The target is a Sushi domain-containing protein from Neognathae.

Target sequence: MPCGSVPKVANAQTEGRNREIYEPGETIRYRCDAGFLTVGSPEIICREGNWTAPPFCEGIDVSCGAAPEIPNAYITSTQQERYLPGARVQYECESNFQLMGGNYVTCMNGEWSQWTSPPVCLVACTASEEDMGRNNIELKWIIGRRKLYSRSGDFIEFRCKIGYLADPASSPFRAQCVEGTLEYPWCKPGSK

Starting binder sequence: DRFLEELESLLAQASKEGMEPSMERGDNSVVVTLRSDDPDSLQTASNYARYLFDEEERERRRR

Folding the sequences together gives this model.
């Protein structure tokens, strides 16, 4: 079964002479115009009167390559070798890691977008209500009802609860987060 | 708007700690400026502000 003329492919040219009739088994190869990448098979084959699927040509400067790898994270969307402009790749952190910054990147003009705070997965610190209660302390900074997290190397600040005073033997009230671990200060009853 | 309320709460606490915070609101933007002679206070307030902006960005993407 012969095939008709080859399918038109935007931003591509066929190699060789264009014909109106092709015999079964004949192949035609496409070449994308300068500045475009071939997506799919660059060759098509005439089979029983039908051409196999032709390729697509996408602009190099508008599509993106593989999504960035983020330590201690995995991609939750389908992974691809190329992404169209506007595509988003979303990340989740592995167990025991807290997502800081954004949770996805977007393909824009051939580059993965940069957030002001790019996505990272860190072992973050957050103050435990149990440990604070045991030590007669509370967070110095309280912002609405939001639970706050601190990255490794950053500090969480505490103060004594009402009725308590800092114990001179206490560790510092500006406690540094070290790989998800805090050394909690403590307070003792204020009056004797 | 929870985000703005939380930012205002942070700035109020920063003022209580002797800092000079300010907030400028545009149509689709919010700019927070923090000033302090105490680097520890500046670091703490800046880290919390960044955390709030990151959480807001995360929530908006859920849309």
């Amino acid at each position: 079964m012969p095939c008709g003329s080859v399918p038109k492919v935007a931003n591509a040219q066929t190699e060789g002479r264009n014909r109106e009739i092709y015999e079964p088994g004949e192949t035609i190869r496409y070449r994308c115009d300068a500045g475009f990448l071939t997506v799919g098979s660059p060759e098509i084959i005439c089979r029983e009167g039908n051409w196999t699927a032709p390729p697509f040509c996408e602009g190099i400067d508008v599509s993106c390559g593989a999504a960035p790898e983020i330590p201690n994270a995995y991609i939750t969307s389908t992974q691809q070798e190329r992404y169209l402009p506007g595509a988003r790749v979303q990340y989740e952190c592995e167990s025991n890691f807290q997502l800081m910054g954004g949770n996805y990147v977007t393909c824009m003009n051939g580059e993965w977008s940069q957030w002001t705070s790019p996505p990272v997965c860190l072992v973050a610190c957050t103050a435990s209500e149990e440990d604070m209660g045991r030590n007669n302390i509370e967070l110095k900074w309280i912002i609405g009802r939001r639970k706050l997290y601190s990255r490794s190397g950053d500090f969480i600040e505490f103060r004594c609860k009402i009725g308590y005073l800092a114990d001179p033997a206490s560790s510092p009230f500006r406690a540094q987060c070290v790989e998800g671990t805090l050394e909690y200060p403590w307070c003792k009853p204020g009056s004797k | 708007d929870r985000f703005l309320e939380e930012l205002e709460s942070l700035l109020a606490q920063a003022s209580k700690e002797g800092m000079e915070p300010s907030m400028e609101r545009g149509d689709n933007s919010v700019v927070v400026t923090l000033r302090s002679d105490d680097p520890d206070s500046l670091q703490t307030a800046s880290n919390y502000a960044r955390y709030l902006f990151d959480e807001e960005e995360r929530e908006r993407r859920r849309r």

All structures and binding effects described here are computational predictions, with no experimental measurement behind them.

The starting design, the initial reference, receives aspartate in place of Ser9, glycine in place of Asp40, and lysine in place of both Ala45 and Leu52. Ser9, in the first helix, rests on target Ile143. In the second helix, Asp40 forms a salt bridge with target Arg174, Ala45 grazes target Trp141, and Leu52 lies against target Ile143 and Arg146. This variant's predicted binding falls far below the reference's. No reliable bound structure emerges. Losing a salt bridge and bringing charges to a hydrophobic patch could both contribute.

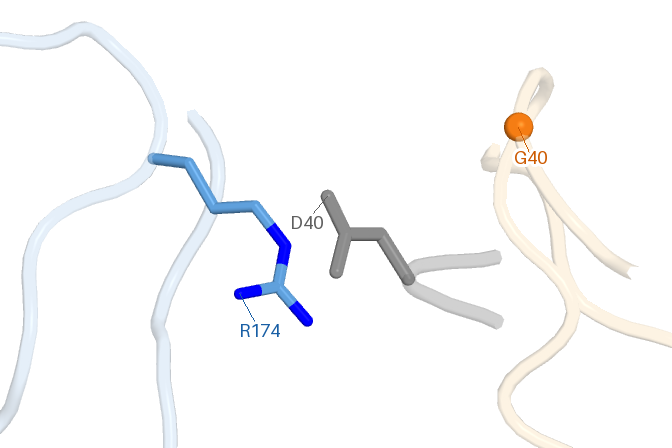
Glycine in place of Asp40 near target Arg174, overlaid on the earlier pose, with the old side chain gray, the new residue orange and the target blue. These views use one predicted model apiece and draw its polar contacts as dashes; a bond that most other predictions lack is treated as absent in the text.

The next variant has leucine in place of Ala14, phenylalanine in place of Arg50, lysine in place of Glu55 and isoleucine in place of Glu57. On the target, Ala14 brushes Trp141, Arg50 sits near the like-charged Arg151, Glu55 pairs with Arg146, and Glu57 touches Trp115. Together the mutations appear to impair modelled binding severely. The binder cannot be placed with confidence. Charge reversal beside target Arg146 is one plausible cause, though it is not tested alone.

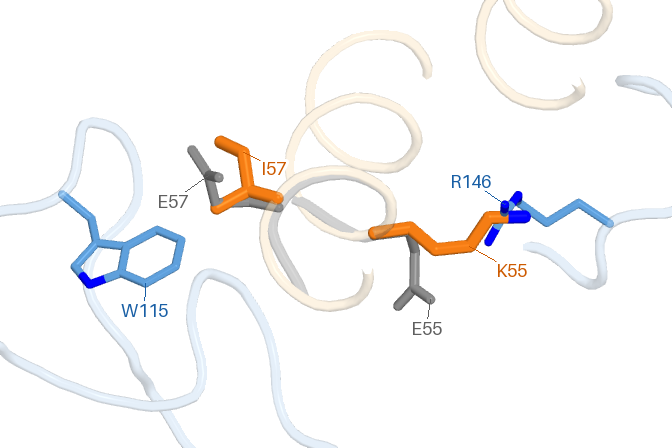
Lysine in place of Glu55 and isoleucine in place of Glu57, overlaid on the earlier pose with target Trp115 and Arg146.

Serine goes in place of Glu59, a second-helix residue that only just reaches target Arg146. With this mutation, predicted affinity is preserved. The serine makes no lasting contact, suggesting a peripheral position, and the reference stays.

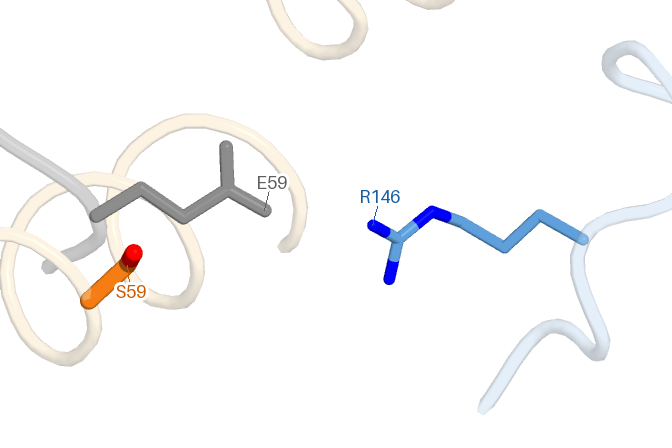
Serine in place of Glu59, with target Arg146.

Another variant puts serine in place of Asn47, which hydrogen-bonds from the second helix to target Asp154. Its predicted binding outperforms the reference's, and it becomes the new reference. Ser47 packs against that aspartate, while binder Tyr51 gains contact with target Gln98. The shorter side chain may let the helix sit more comfortably on the target strand.

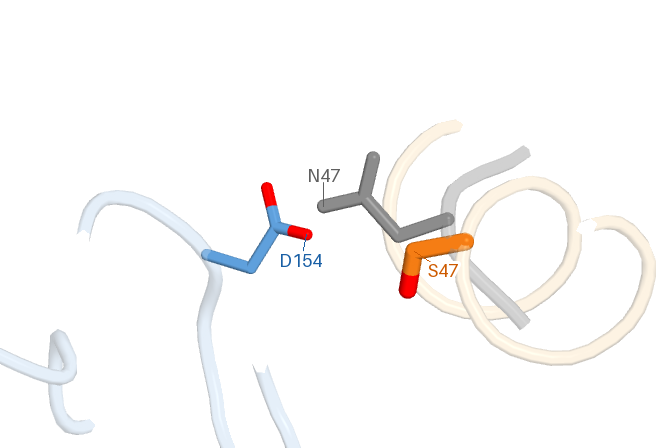
Serine in place of Asn47, with target Asp154.

Lysine is tried in place of Glu6, the first helix's salt-bridge partner for target Arg146. The mutation appears to weaken computed binding drastically. The model finds no convincing complex, probably because attraction to this arginine-rich loop turns into repulsion.

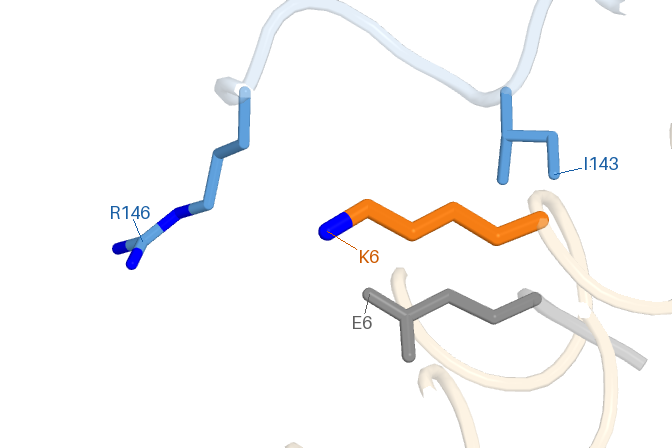
Lysine in place of Glu6, with target Ile143 and Arg146.

Glutamate goes in place of Gln43, which hydrogen-bonds from the second helix to target Asp154 and Arg174. Here predicted affinity slips. Glu43 forms a salt bridge with the arginine but loses the bond to the aspartate, whose charge it now shares. That exchange may be unfavorable in this setting.

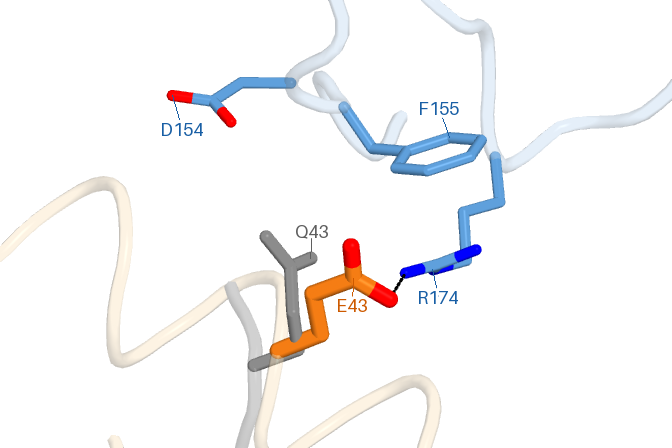
Glutamate in place of Gln43, with target Asp154, Phe155 and Arg174.

Glutamate in place of Gln43 is then combined with alanine in place of Tyr51, whose ring lies against target Gln98, Arg146, Leu148 and Tyr149. This variant's predicted binding far outperforms the reference's, and both mutations are carried forward. Ala51 only skims target Leu148 and Tyr149. Glu43 adds packing against target Phe155, and binder Ser47 now hydrogen-bonds to that residue's backbone. Since the glutamate alone is unfavorable, the gain points to the alanine, at least in this pairing. Removing the ring probably lets the helix settle against the strand.

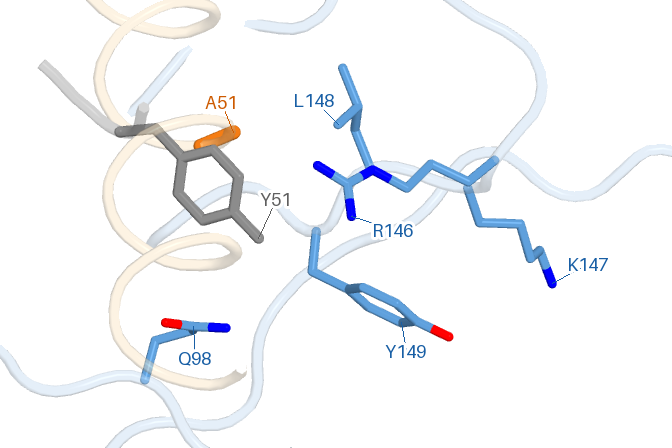
Alanine in place of Tyr51, with target Gln98 and Arg146 through Tyr149.

The following variant has methionine in place of Ser9, asparagine in place of Gln13, serine in place of Thr44 and alanine in place of Tyr48. Ser9 and Gln13 both hydrogen-bond to the backbone of target Ile142. Thr44 touches target Trp141 and Arg174, while Tyr48 covers target Trp141, Ile143 and Leu148. The combination appears to improve predicted binding and becomes the reference. Met9 lies across target Ile142 and Ile143, and Asn13 bonds to the backbone of target Trp141. Ser44 hydrogen-bonds to target Trp141 and Glu157, and Ala48 keeps contact with the tryptophan. Binder Glu6 switches its salt bridge from target Arg146 to Arg145. The loop seems to fit differently against the helices, but no single mutation can take the credit.

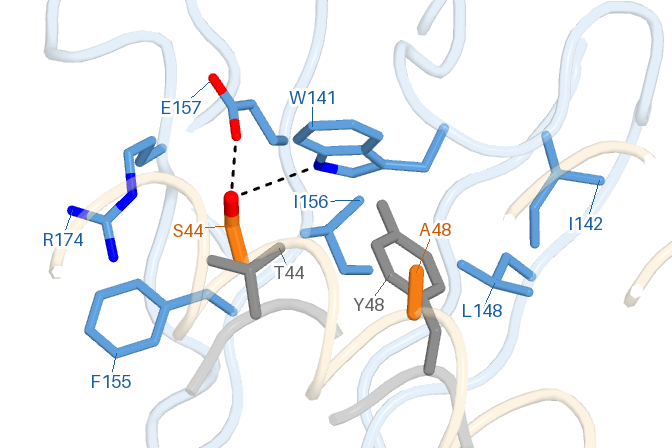
Serine in place of Thr44 and alanine in place of Tyr48, with target residues including Trp141, Glu157 and Arg174.

Next come aspartate in place of Glu6, phenylalanine in place of Glu43, isoleucine in place of Ala51 and glutamine in place of Glu55. Glu6 and Glu55 both pair with target Arg145, Glu43 touches target Phe155, and Ala51 meets target Leu148. With these mutations, computed affinity drops steeply. Asp6 keeps its salt bridge, Gln55 hydrogen-bonds to the arginine instead, and Phe43 and Ile51 retain their predecessors' partners. Binder Met9, Asp40 and Ser47 each lose some packing, so added bulk may be displacing the helices. The missing charge at position 55 could also matter.

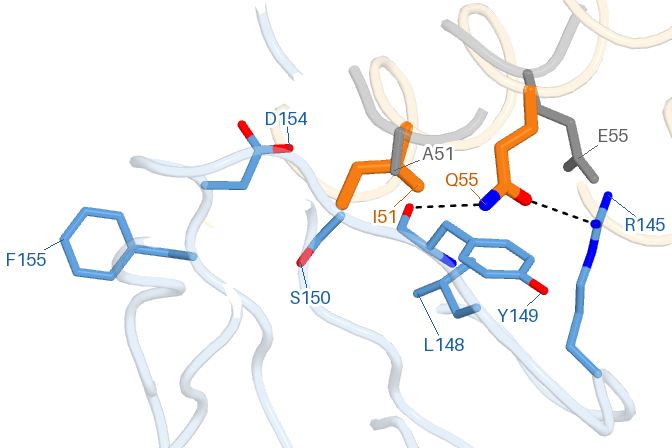
Isoleucine in place of Ala51 and glutamine in place of Glu55, with target residues including Arg145, Leu148 and Tyr149.

A further variant carries glutamine in place of Leu10, phenylalanine in place of Asn13, leucine in place of Ala51 and alanine in place of Glu55. Leu10 and Asn13 engage target Trp141, Ala51 touches target Leu148, and Glu55 pairs with target Arg145. Its predicted binding underperforms the reference's by a wide margin. No dependable pose is found. Lost hydrophobic contact, crowding and a missing salt bridge are all possible causes.

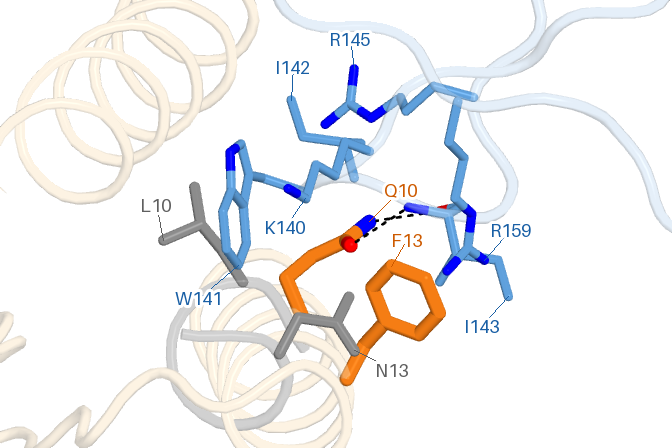
Phenylalanine in place of Asn13 and glutamine in place of Leu10, with target residues including Lys140 through Ile143.

Asparagine is introduced in place of both Leu10 and Asp54, with phenylalanine in place of Ala45 and serine in place of Ala48. The leucine and both alanines surround target Trp141, while Asp54 forms a salt bridge with target Arg151. These mutations appear to impair modelled binding greatly. The resulting complex is too uncertain to interpret, but the tryptophan's pocket may become too polar or too cramped.

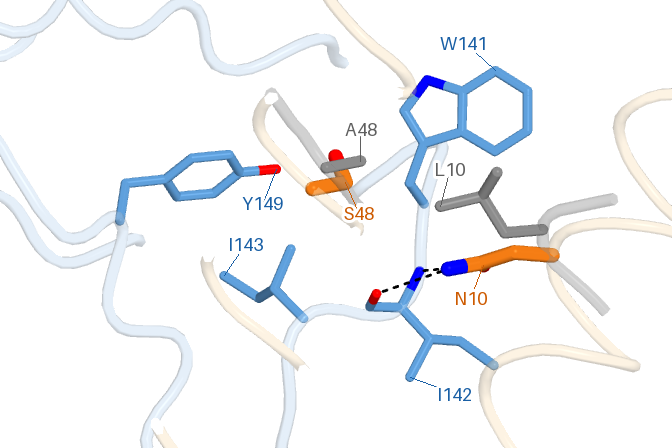
Asparagine in place of Leu10 and serine in place of Ala48, with target Trp141, Ile142, Ile143 and Tyr149.

Proline goes in place of Ala45, where the second helix meets target Trp141. Predicted affinity falls sharply. No trustworthy binding arrangement remains. Proline lacks the backbone hydrogen that a helix needs and probably distorts this one beside the tryptophan.

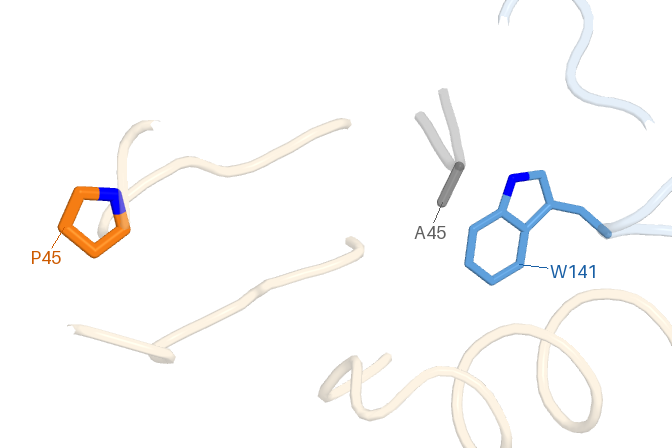
Proline in place of Ala45, overlaid on the earlier pose with target Trp141.

Another variant has glutamate in place of Arg2, which lies near the like-charged target Arg145, and methionine in place of Ala51, next to target Leu148. Its predicted binding is far weaker than the reference's. Glu2 finds no steady partner. Met51 reaches target Ile142, Leu148, Tyr149 and Ser150, but binder Met9 loses its hold on target Ile142 and Ile143. The methionine may push the loop aside, although the two mutations are not separated.

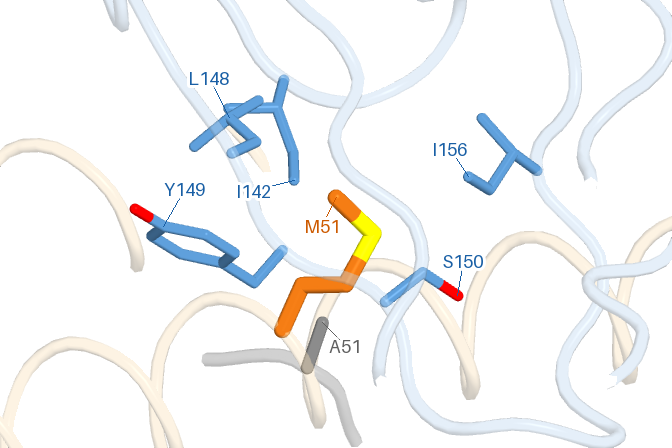
Methionine in place of Ala51, with target Ile142, Leu148, Tyr149, Ser150 and Ile156.

Glycine is tried in place of Ser46, a second-helix residue with no stable target contact. The mutation appears to have essentially no effect on predicted binding. Gly46 is likewise out of contact, and the reference is retained.

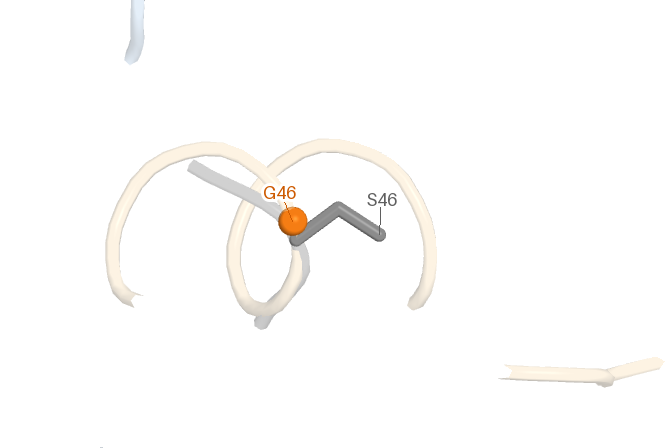
Glycine in place of Ser46, with no target residue near enough to show.

Aspartate in place of Glu6, which touches target Ile142 and pairs with target Arg145, is now tested alone. Computed affinity is preserved, and the reference is unchanged. Asp6 keeps both partners, suggesting that charge matters more than length here. The earlier decline in a variant containing this aspartate therefore probably comes from the accompanying mutations.

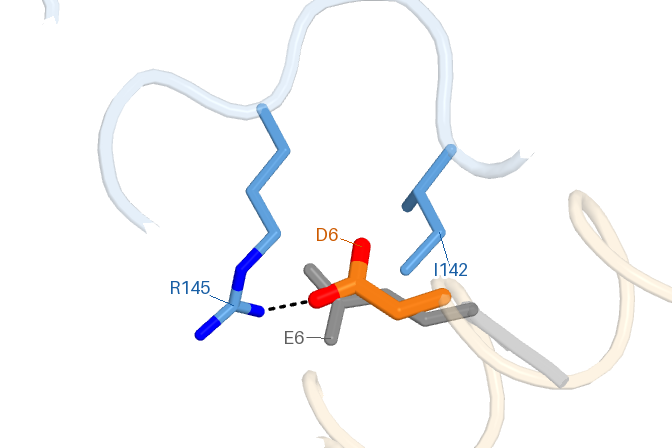
Aspartate in place of Glu6, with target Ile142 and Arg145.

The next variant puts valine in place of Ser44, which hydrogen-bonds to target Trp141 and Glu157, and glutamine in place of Asp54, the partner of target Arg151. Its predicted binding underperforms the reference's. Val44 packs against target Trp141, Phe155, Glu157 and Arg174 without hydrogen bonds, and Gln54 hardly reaches target Arg151. Binder Asp40 also loses its backbone hydrogen bond to target Arg174. The added packing seems not to repay the polar losses.

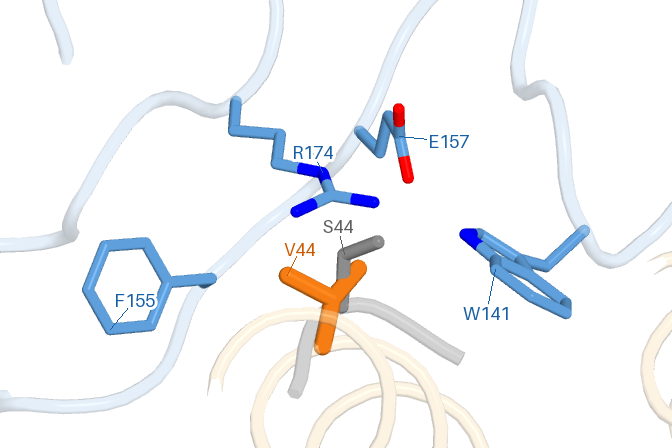
Valine in place of Ser44, with target Trp141, Phe155, Glu157 and Arg174.

Valine goes in place of Asn13, which bonds to the backbone of target Trp141 and touches target Ile143. This appears to leave predicted binding about the same, so the reference stands. Val13 packs against both residues, perhaps offsetting the lost hydrogen bond, while binder Leu10 loses contact with the tryptophan.

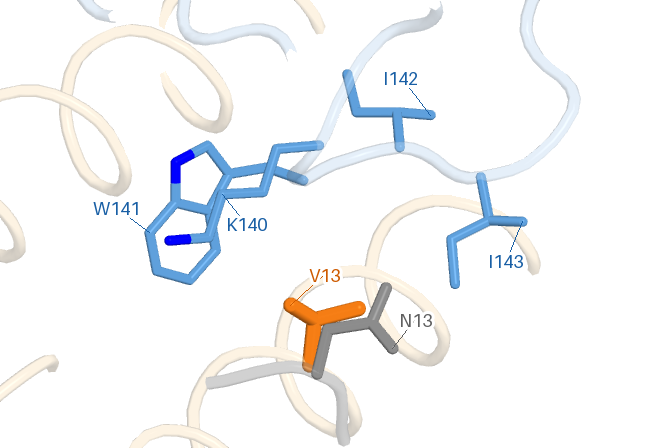
Valine in place of Asn13, with target Lys140 through Ile143.

The best design overall carries Met9, Asn13, Glu43, Ser44, Ser47, Ala48 and Ala51. It has a confidently modelled interface and is predicted to bind far better than the starting design.

Final binder sequence: DRFLEELEMLLANASKEGMEPSMERGDNSVVVTLRSDDPDSLESASSAARALFDEEERERRRR

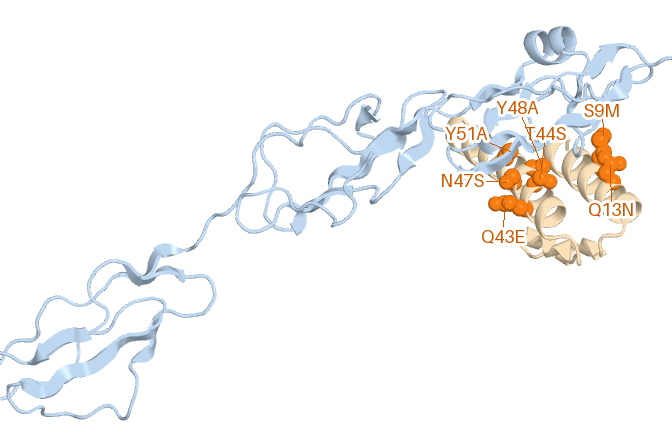
The final complex, with the target pale blue, the binder pale orange and side chains that differ from the start as orange spheres.

The predictions favor a binder that encloses the target's Trp141 to Ile143 loop with nonpolar residues: Met9, Leu10, Ala45, Ala48 and Leu52, with either asparagine or valine at position 13. Along the second helix they favor small side chains, with serines at 44 and 47 facing target Asp154, Phe155 and Glu157, and alanine at 51 against target Leu148. Acidic binder residues meet the surrounding positive charges: positions 6 and 55 pair with target Arg145, 17 with Lys140, 40 with Arg174 and 54 with Arg151. Binder positions 46 and 59 tolerate the changes tried.

The predictions argue most directly against lysine at binder position 6, proline at 45 and bulk at 51. Polar replacements for Leu10 and loss of the acids at 40, 54 or 55 also look unfavorable, though these are seen only alongside other mutations.